User: A phenylalanine juts from a strand at the heart of this site, on a bacterial HPr-rel-A system PqqD family protein. What suits a nanobody binding there?

Target: MNKQLTDITVSDTGFVFNPSTGQTFLLNKTGLFLVKLLQSGVSVKKFPACLEKEYHIQQKEAREDIREFLSLMRDMGFKVEDI

Starting nanobody: QVQLQESGGGLVQAGGSLRLSCAASGRTFSTFTMGWFRQAPGKEREFVTAINSDGSNINYADSVKGRFTISRDNAKNTAYLQMNSLKPEDTAVYYCAGASVDDRGPAIAEVYWGQGTQVTVSS

Predicted complex (target, then binder):
């Protein structure tokens, strides 16, 4: 379980607030969906199938989108797995 | 670049009302998700409410639900916070926040902040 992600407050409008760091970000709809999966403990290995089911994205494109997103999360100081 | 400026803060008695404004300058306010946050002395900044670009998605923190209303006027590049039934615990500096993210694939953006406006609720 990523403990840093369990401390994040997430609104349905996409604002993500980290009370430990005071940083605030805005996620788009797909980004919010992935962050909620991370908070629920879903393995990043399952993310392509989740995006395909929810948004009808081809798994190859979904994998690239997920990789780029997780890289952005790391750039912003979050500790997240590689896909 | 986007600059956000809050106004409308002040001193008000408990049970009273106050309306805050957040004026945006620069491009693309109509694509922005707008929010209000607050920070009381010695406390962390906390989420109050947010509204998406066309107003179809609104969230409120439980502590303000039913008392506060967020709105926006895209023609005036302004977001508003109507605060009713104010309590001393609503005393804080209120900050306007805004950002826009693209709709292609998952994305995250850093938030623009206003300078803050003080709201003080006396008993």
């Amino acid at each position: 379980m990523n403990k840093q992600l369990t401390d994040i407050t997430v609104s349905d409008t996409g604002f993500v607030f980290n009370p430990s760091t005071g940083q605030t970000f805005l996620l788009n709809k797909t980004g919010l969906f992935l962050v909620k999966l991370l908070q629920s403990g879903v393995s990043v290995k399952k993310f392509p199938a989740c995006l395909e089911k929810e948004y009808h994205i081809q798994q190859k494109e979904a994998r690239e989108d997920i990789r780029e997103f997780l890289s952005l999360m790391r750039d912003m100081g979050f500790k997240v797995e590689d896909i | 670049q986007v600059q956000l400026q809050e106004s409308g803060g002040g001193l008000v008695q408990a049970g009273g009302s106050l309306r805050l404004s957040c004026a945006a300058s620069g491009r693309t306010f109509s694509t922005f998700t707008m929010g209000w946050f607050r920070q009381a002395p010695g406390k962390e900044r906390e989420f109050v409410t947010a509204i998406n670009s066309d107003g179809s998605n609104i969230n409120y923190a439980d502590s303000v639900k039913g008392r506060f209303t967020i709105s926006r006027d895209n023609a005036k590049n302004t977001a508003y916070l109507q605060m009713n039934s104010l309590k001393p615990e609503d005393t804080a500096v209120y900050y306007c926040a805004g950002a826009s993210v693209d709709d292609r694939g998952p994305a995250i953006a850093e938030v623009y902040w206003g300078q803050g406006t003080q709201v003080t609720v006396s008993s």

Expert: That residue, target Phe15, meets the nanobody's framework and all three CDR loops. CDR3 also follows a target strand and reaches the neighboring helices. All structures and binding effects here are computed, not measured. Numbering is sequential along each chain, and each round's swaps alter the parent, the best nanobody so far.

User: Does the G35V, V111Q variant gain or lose affinity?

Expert: It is predicted to lose heavily. In the parent, CDR1's Gly35 grazes target Phe15, while CDR3's Val111 rests against target Phe15, Thr24 and Phe25. The variant has no reliable pose. Crowding at 35 or a polar amide among aromatic rings could be responsible.

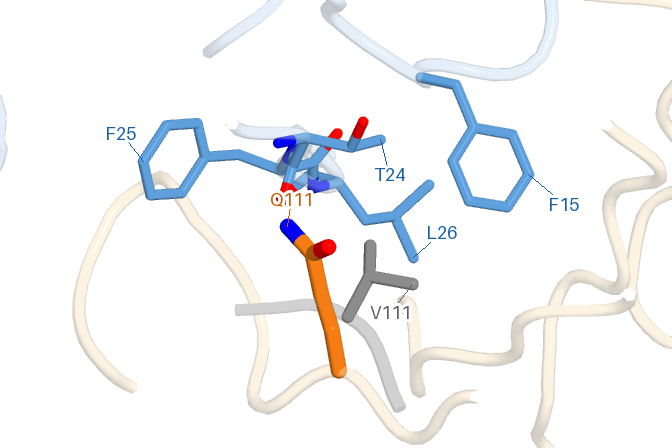
V111Q laid onto the parent's pose near target Phe15 and Phe25, with the old side chain gray, the new one orange and target residues blue. Dashes in these pictures mark polar contacts in a single prediction; only those that persist from model to model count as bonds in the text.

User: Consider A107S. Does it raise, lower or preserve binding?

Expert: It raises predicted binding and joins the parent. Like alanine, this CDR3 serine hydrogen-bonds through its backbone to target Asn28. Binder Val111 gains a backbone bond to target Thr24, so the benefit may come from how the loop settles.

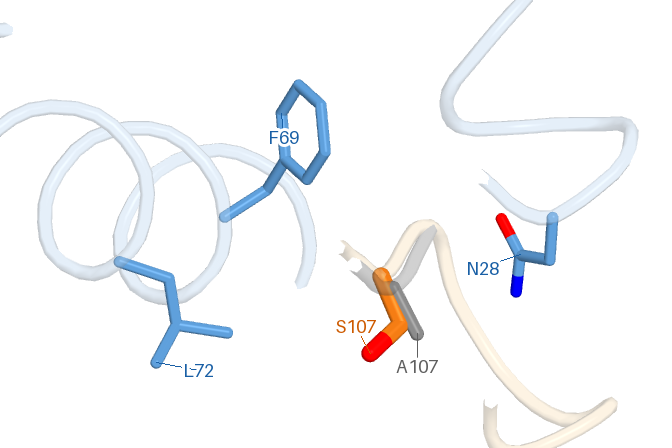
A107S beside target Asn28, Phe69 and Leu72.

User: Classify the effect of P106H with A109F.

Expert: Predicted binding is greatly decreased. In CDR3, Pro106 nestles among target Thr30, Leu34, Asp65 and Phe69, and Ala109 pairs backbones with target Leu26. The variant cannot be placed confidently; perhaps one or both larger rings do not fit.

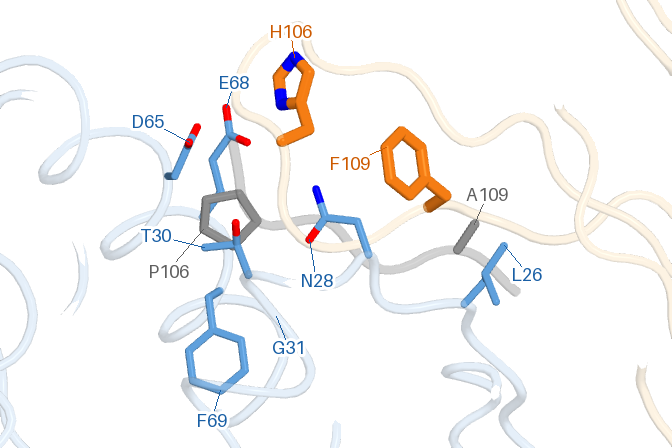
P106H and A109F near target Leu26, Thr30 and Phe69.

User: Can I order P106V without worrying about losing binding?

Expert: Binding is expected to hold steady, though the parent keeps proline. Valine touches the same four target residues and adds a backbone hydrogen bond to target Asp65, while binder Val111 loses its bond to target Thr24. A compact nonpolar side chain seems sufficient.

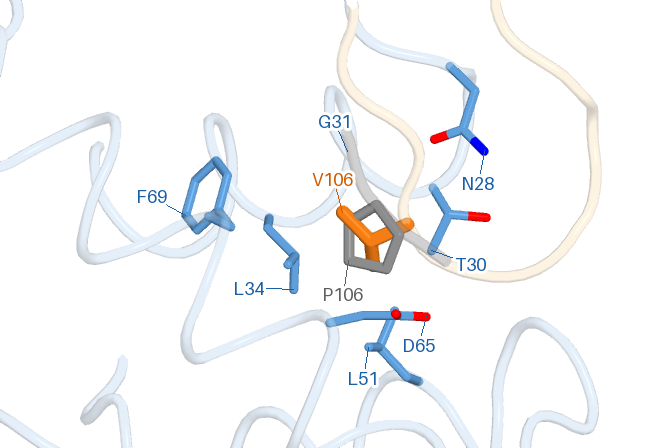
P106V among target Thr30, Leu34, Asp65 and Phe69.

User: Is A99G with I108Y an upgrade or a downgrade?

Expert: A predicted downgrade. CDR3's Ile108 occupies a hydrophobic pocket of target Phe25, Leu27, Phe69, Leu72, Met73 and Met76; tyrosine retains only Phe25, Leu72 and Met76. Glycine at 99 also gives up most of alanine's contact with target Leu26, so either swap may contribute.

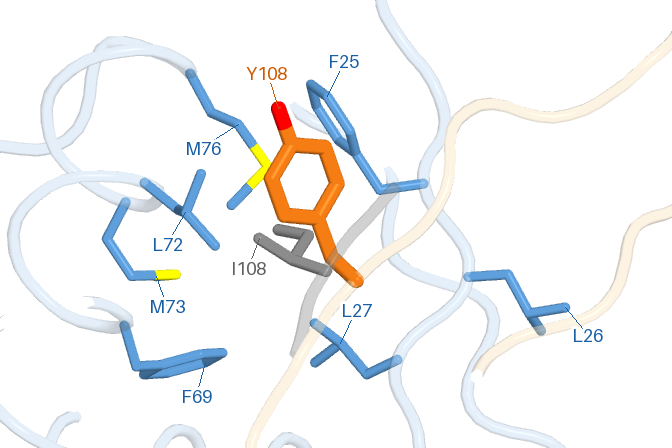
I108Y with target Phe25, Leu27, Phe69 and Leu72.

User: N57L plus D102P: good idea or bad idea?

Expert: Good idea: predicted affinity rises, and both enter the parent. In CDR2, leucine lies against target Thr13, which asparagine only brushes. In CDR3, proline keeps aspartate's backbone bond to target Asn28 and may stiffen the loop. Framework Phe37 also gains contact with target Phe17. Neither swap can be credited alone.

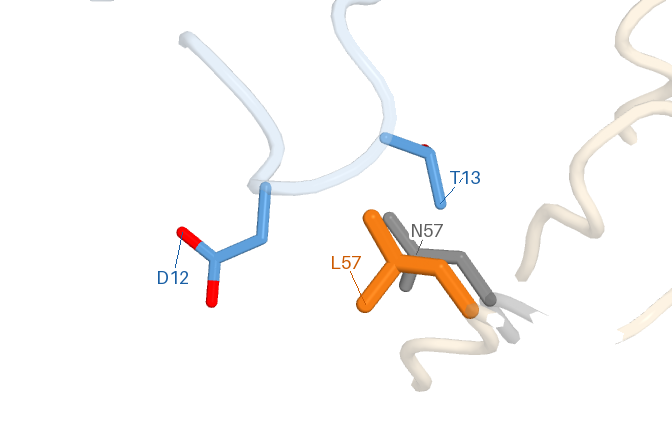
N57L beside target Asp12 and Thr13.

User: Tell me whether V101K with A109D gains or loses affinity.

Expert: It loses a great deal of predicted affinity, and no dependable pose emerges. The parent's Val101, in CDR3, leans on target Leu26 and Asn28, and its Ala109 bonds to that leucine's backbone. Placing charges beside a nonpolar side chain may be costly.

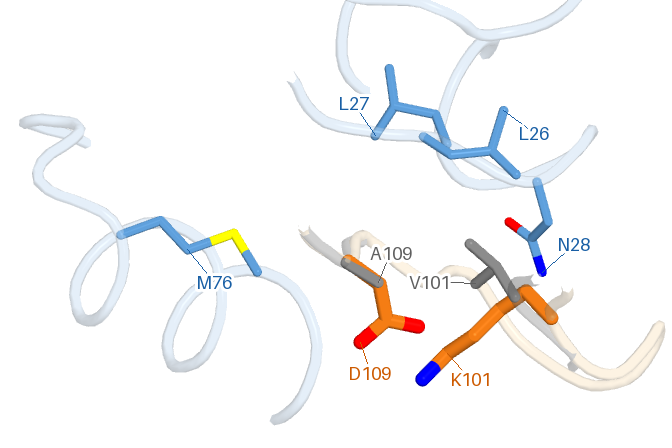
V101K and A109D near target Leu26, Asn28 and Met76.

User: Does T33I with A99L raise, lower or preserve binding?

Expert: It preserves modelled binding, and the parent stays. Isoleucine in CDR1 meets target Phe15 and Leu26 just as threonine does. Leucine at 99 touches target Leu26 less than alanine does, while binder Val111 picks up that contact. The extra bulk brings no evident benefit.

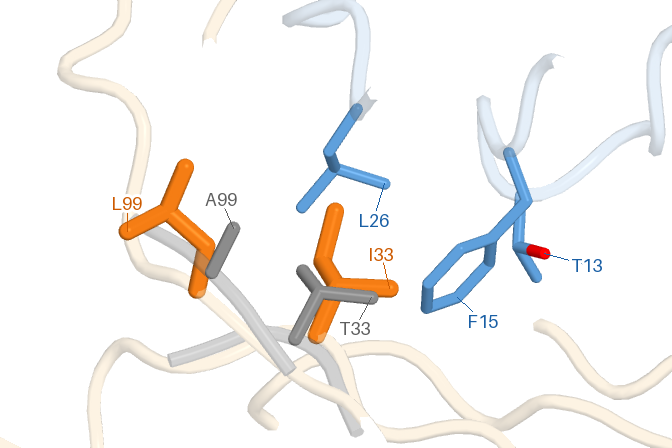
T33I and A99L near target Phe15 and Leu26.

User: How would you classify A50P with E110R?

Expert: Computed binding is decreased. Proline in CDR2 loses alanine's contacts with target Thr13 and Phe15, and binder Thr33, Phe37 and Leu57 lose contacts too, suggesting a distorted strand. Arginine in CDR3 keeps glutamate's contact with target Phe25 but loses target Met76, which may also matter.

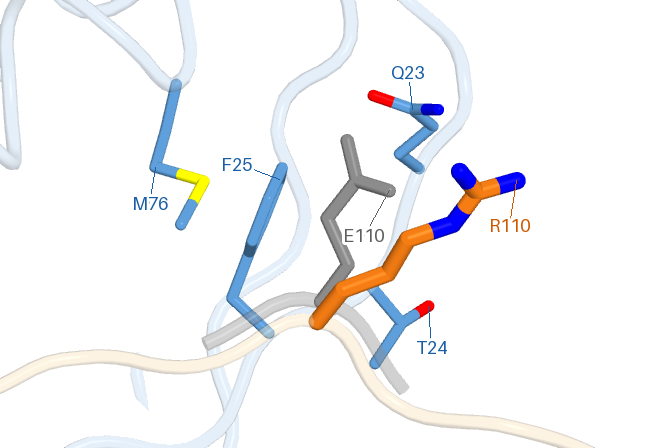
E110R near target Gln23, Phe25 and Met76.

User: Can I order I58N with S100L without risking binding?

Expert: No, binding is predicted to drop. CDR2's Ile58 skims target Thr13, and CDR3's Ser100 skims target Leu26; neither replacement holds a steady contact. The harm may be indirect, since binder Leu57 loses target Thr13 and binder Phe37 loses target Phe17.

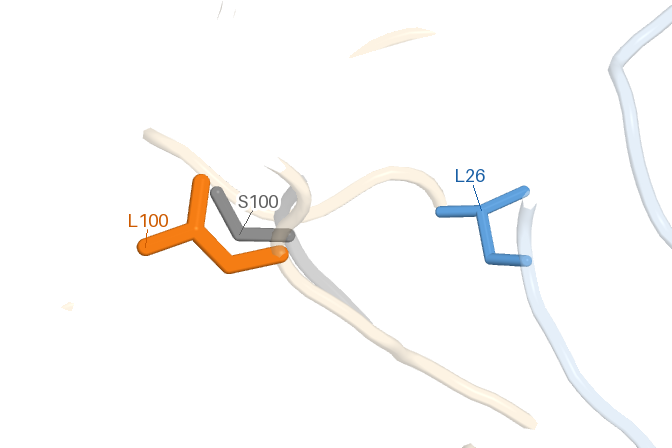
S100L beside target Leu26.

User: G35M with A109L: upgrade or downgrade?

Expert: A large predicted downgrade. Leucine keeps alanine's backbone bond to target Leu26, but methionine lacks even glycine's light touch on target Phe15. Binder Thr33, Phe37 and Ala50 lose target Phe15, Phe17 and Thr13 respectively, as though added bulk shifts that face.

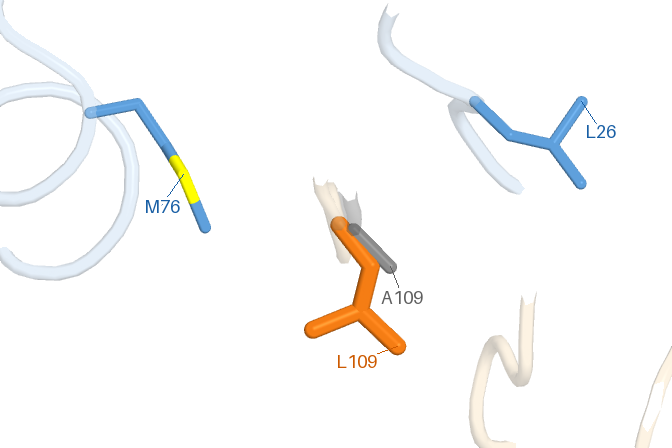
A109L near target Leu26 and Met76.

User: Is R104L with P106G a good or bad idea?

Expert: Bad idea; predicted binding falls sharply, leaving the pose uncertain. CDR3's Arg104 only brushes target Asn28 and Thr30, whereas its Pro106 sits against the target helices. Glycine's flexibility and missing side chain are plausible causes, though this round does not isolate them.

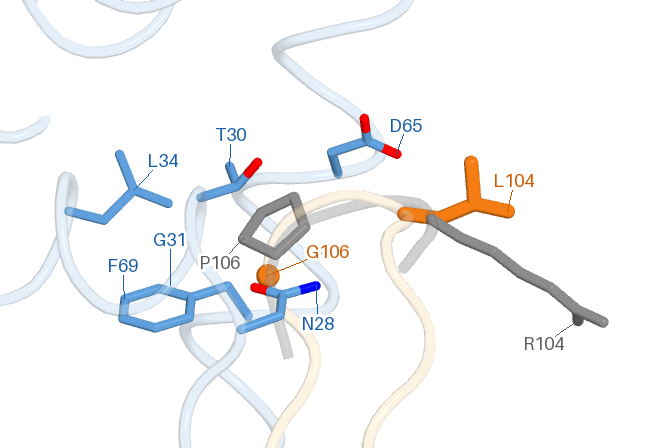
R104L and P106G near target Asn28, Thr30 and Phe69.

User: Does I108T gain or lose affinity?

Expert: It loses predicted affinity by a wide margin. Isoleucine contacts target Phe25, Leu27, Phe69 and Leu72; threonine keeps only Leu72. Its new hydrogen bond to the backbone of target Leu26 apparently cannot repay the lost hydrophobic burial.

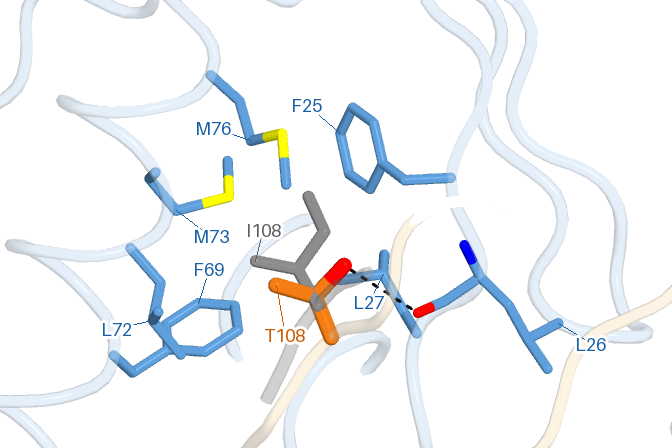
I108T among target Phe25, Leu26, Phe69 and Leu72.

User: Consider I108W. Is binding raised, lowered or preserved?

Expert: Lowered, in the prediction. Tryptophan keeps isoleucine's partners and adds target Met73 and Met76, while binder Glu110 loses target Phe25. The contacts do not readily explain the drop, though a broad, rigid ring may fit the pocket less comfortably.

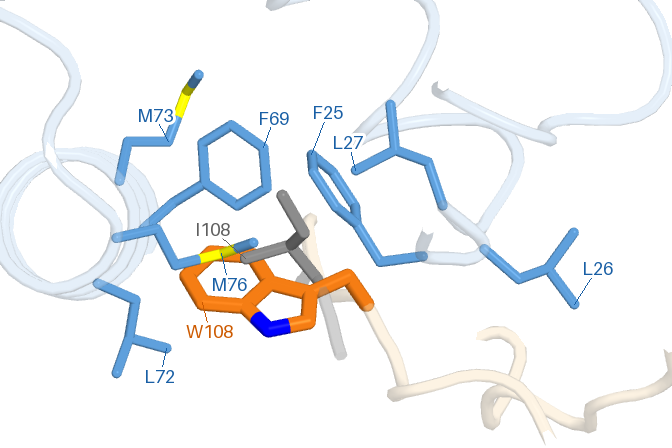
I108W among target Phe25, Phe69, Met73 and Met76.

User: Classify V101Y with D103E as increasing, decreasing or not changing binding.

Expert: Predicted binding is strongly decreased. Tyrosine retains valine's contacts with target Leu26 and Asn28, while glutamate, also in CDR3, loses aspartate's faint touch on that asparagine. Binder Phe37 loses target Phe17, but such modest changes leave the size of the fall unexplained.

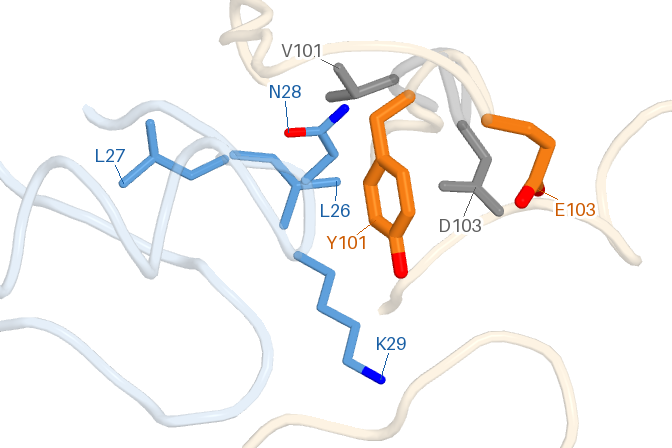
V101Y and D103E near target Leu26, Asn28 and Lys29.

User: Can I order I58L with V101T and keep binding?

Expert: Yes, predicted binding holds steady, and the parent is unchanged. Leucine grazes target Thr13 as isoleucine does. Threonine keeps valine's contacts with target Leu26 and Asn28, probably because the two share a small, branched shape.

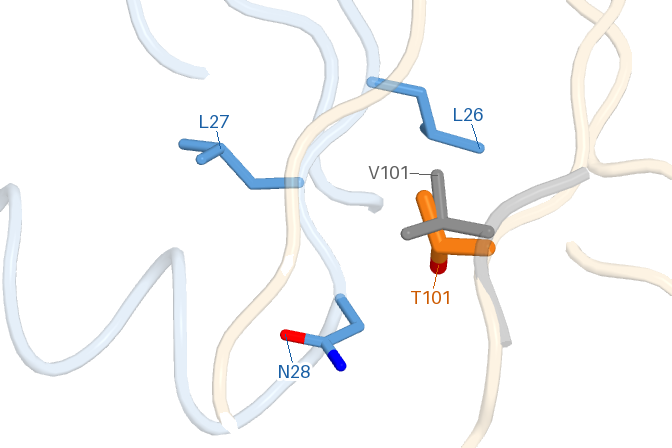
V101T beside target Leu26 and Asn28.

User: Is N59D with G105S an upgrade or a downgrade?

Expert: A predicted upgrade, and both swaps are kept. Serine in CDR3 retains glycine's backbone bond to target Asn28 and adds contact with target Asp65. In CDR2, aspartate trades asparagine's hydrogen bond to target Thr13 for one to the backbone of target Asp12, bringing two negative charges close. The new contacts may outweigh that repulsion, but each swap's share is unknown.

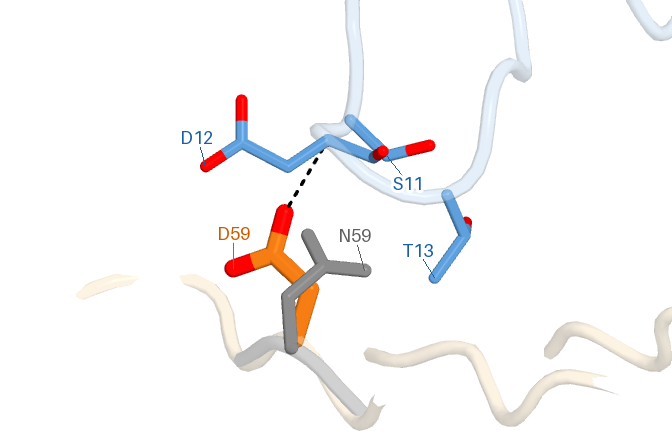
N59D beside target Ser11, Asp12 and Thr13.

User: Which design is best overall?

Expert: The one carrying A107S, N57L, D102P, N59D and G105S. Its predicted binding is far better than the starting nanobody's, and its interface is modelled confidently.

Final nanobody: QVQLQESGGGLVQAGGSLRLSCAASGRTFSTFTMGWFRQAPGKEREFVTAINSDGSLIDYADSVKGRFTISRDNAKNTAYLQMNSLKPEDTAVYYCAGASVPDRSPSIAEVYWGQGTQVTVSS

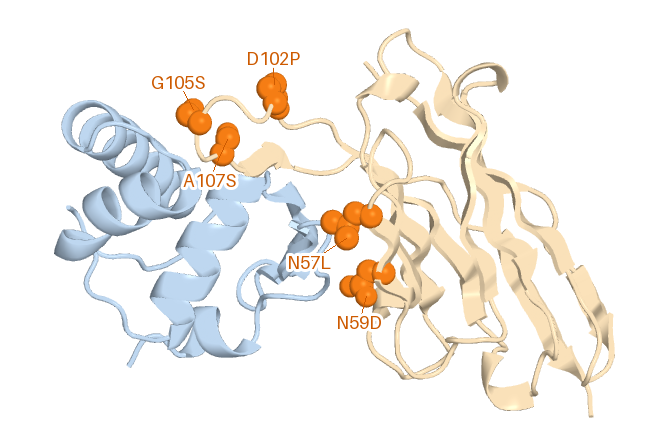
The final complex, with the target pale blue, the binder pale orange and side chains that differ from the start as orange spheres.

User: What does this target want from a binder?

Expert: The predictions favor a CDR3 whose backbone pairs with target Leu26 and Asn28 while Ile108 fills the hydrophobic pocket. Isoleucine beats both smaller, polar threonine and larger tryptophan there. Nearby, they favor compact binder residues: proline or valine at 106, serine at 107, and valine or threonine at 101.

Binder Thr33, Phe37, Ala50 and Val111 surround target Phe15, and that packing appears worth preserving. Leu57 with Pro102, and Asp59 with Ser105, are favored in the binder as pairs.

The predictions disfavor bulk at binder position 35, bulk or charge at 101 and 109, histidine or glycine at 106, proline at 50 and glutamine at 111. Those warnings all come from paired swaps, so each is tentative. Overall, a close fit in shape is favored over simply adding contacts.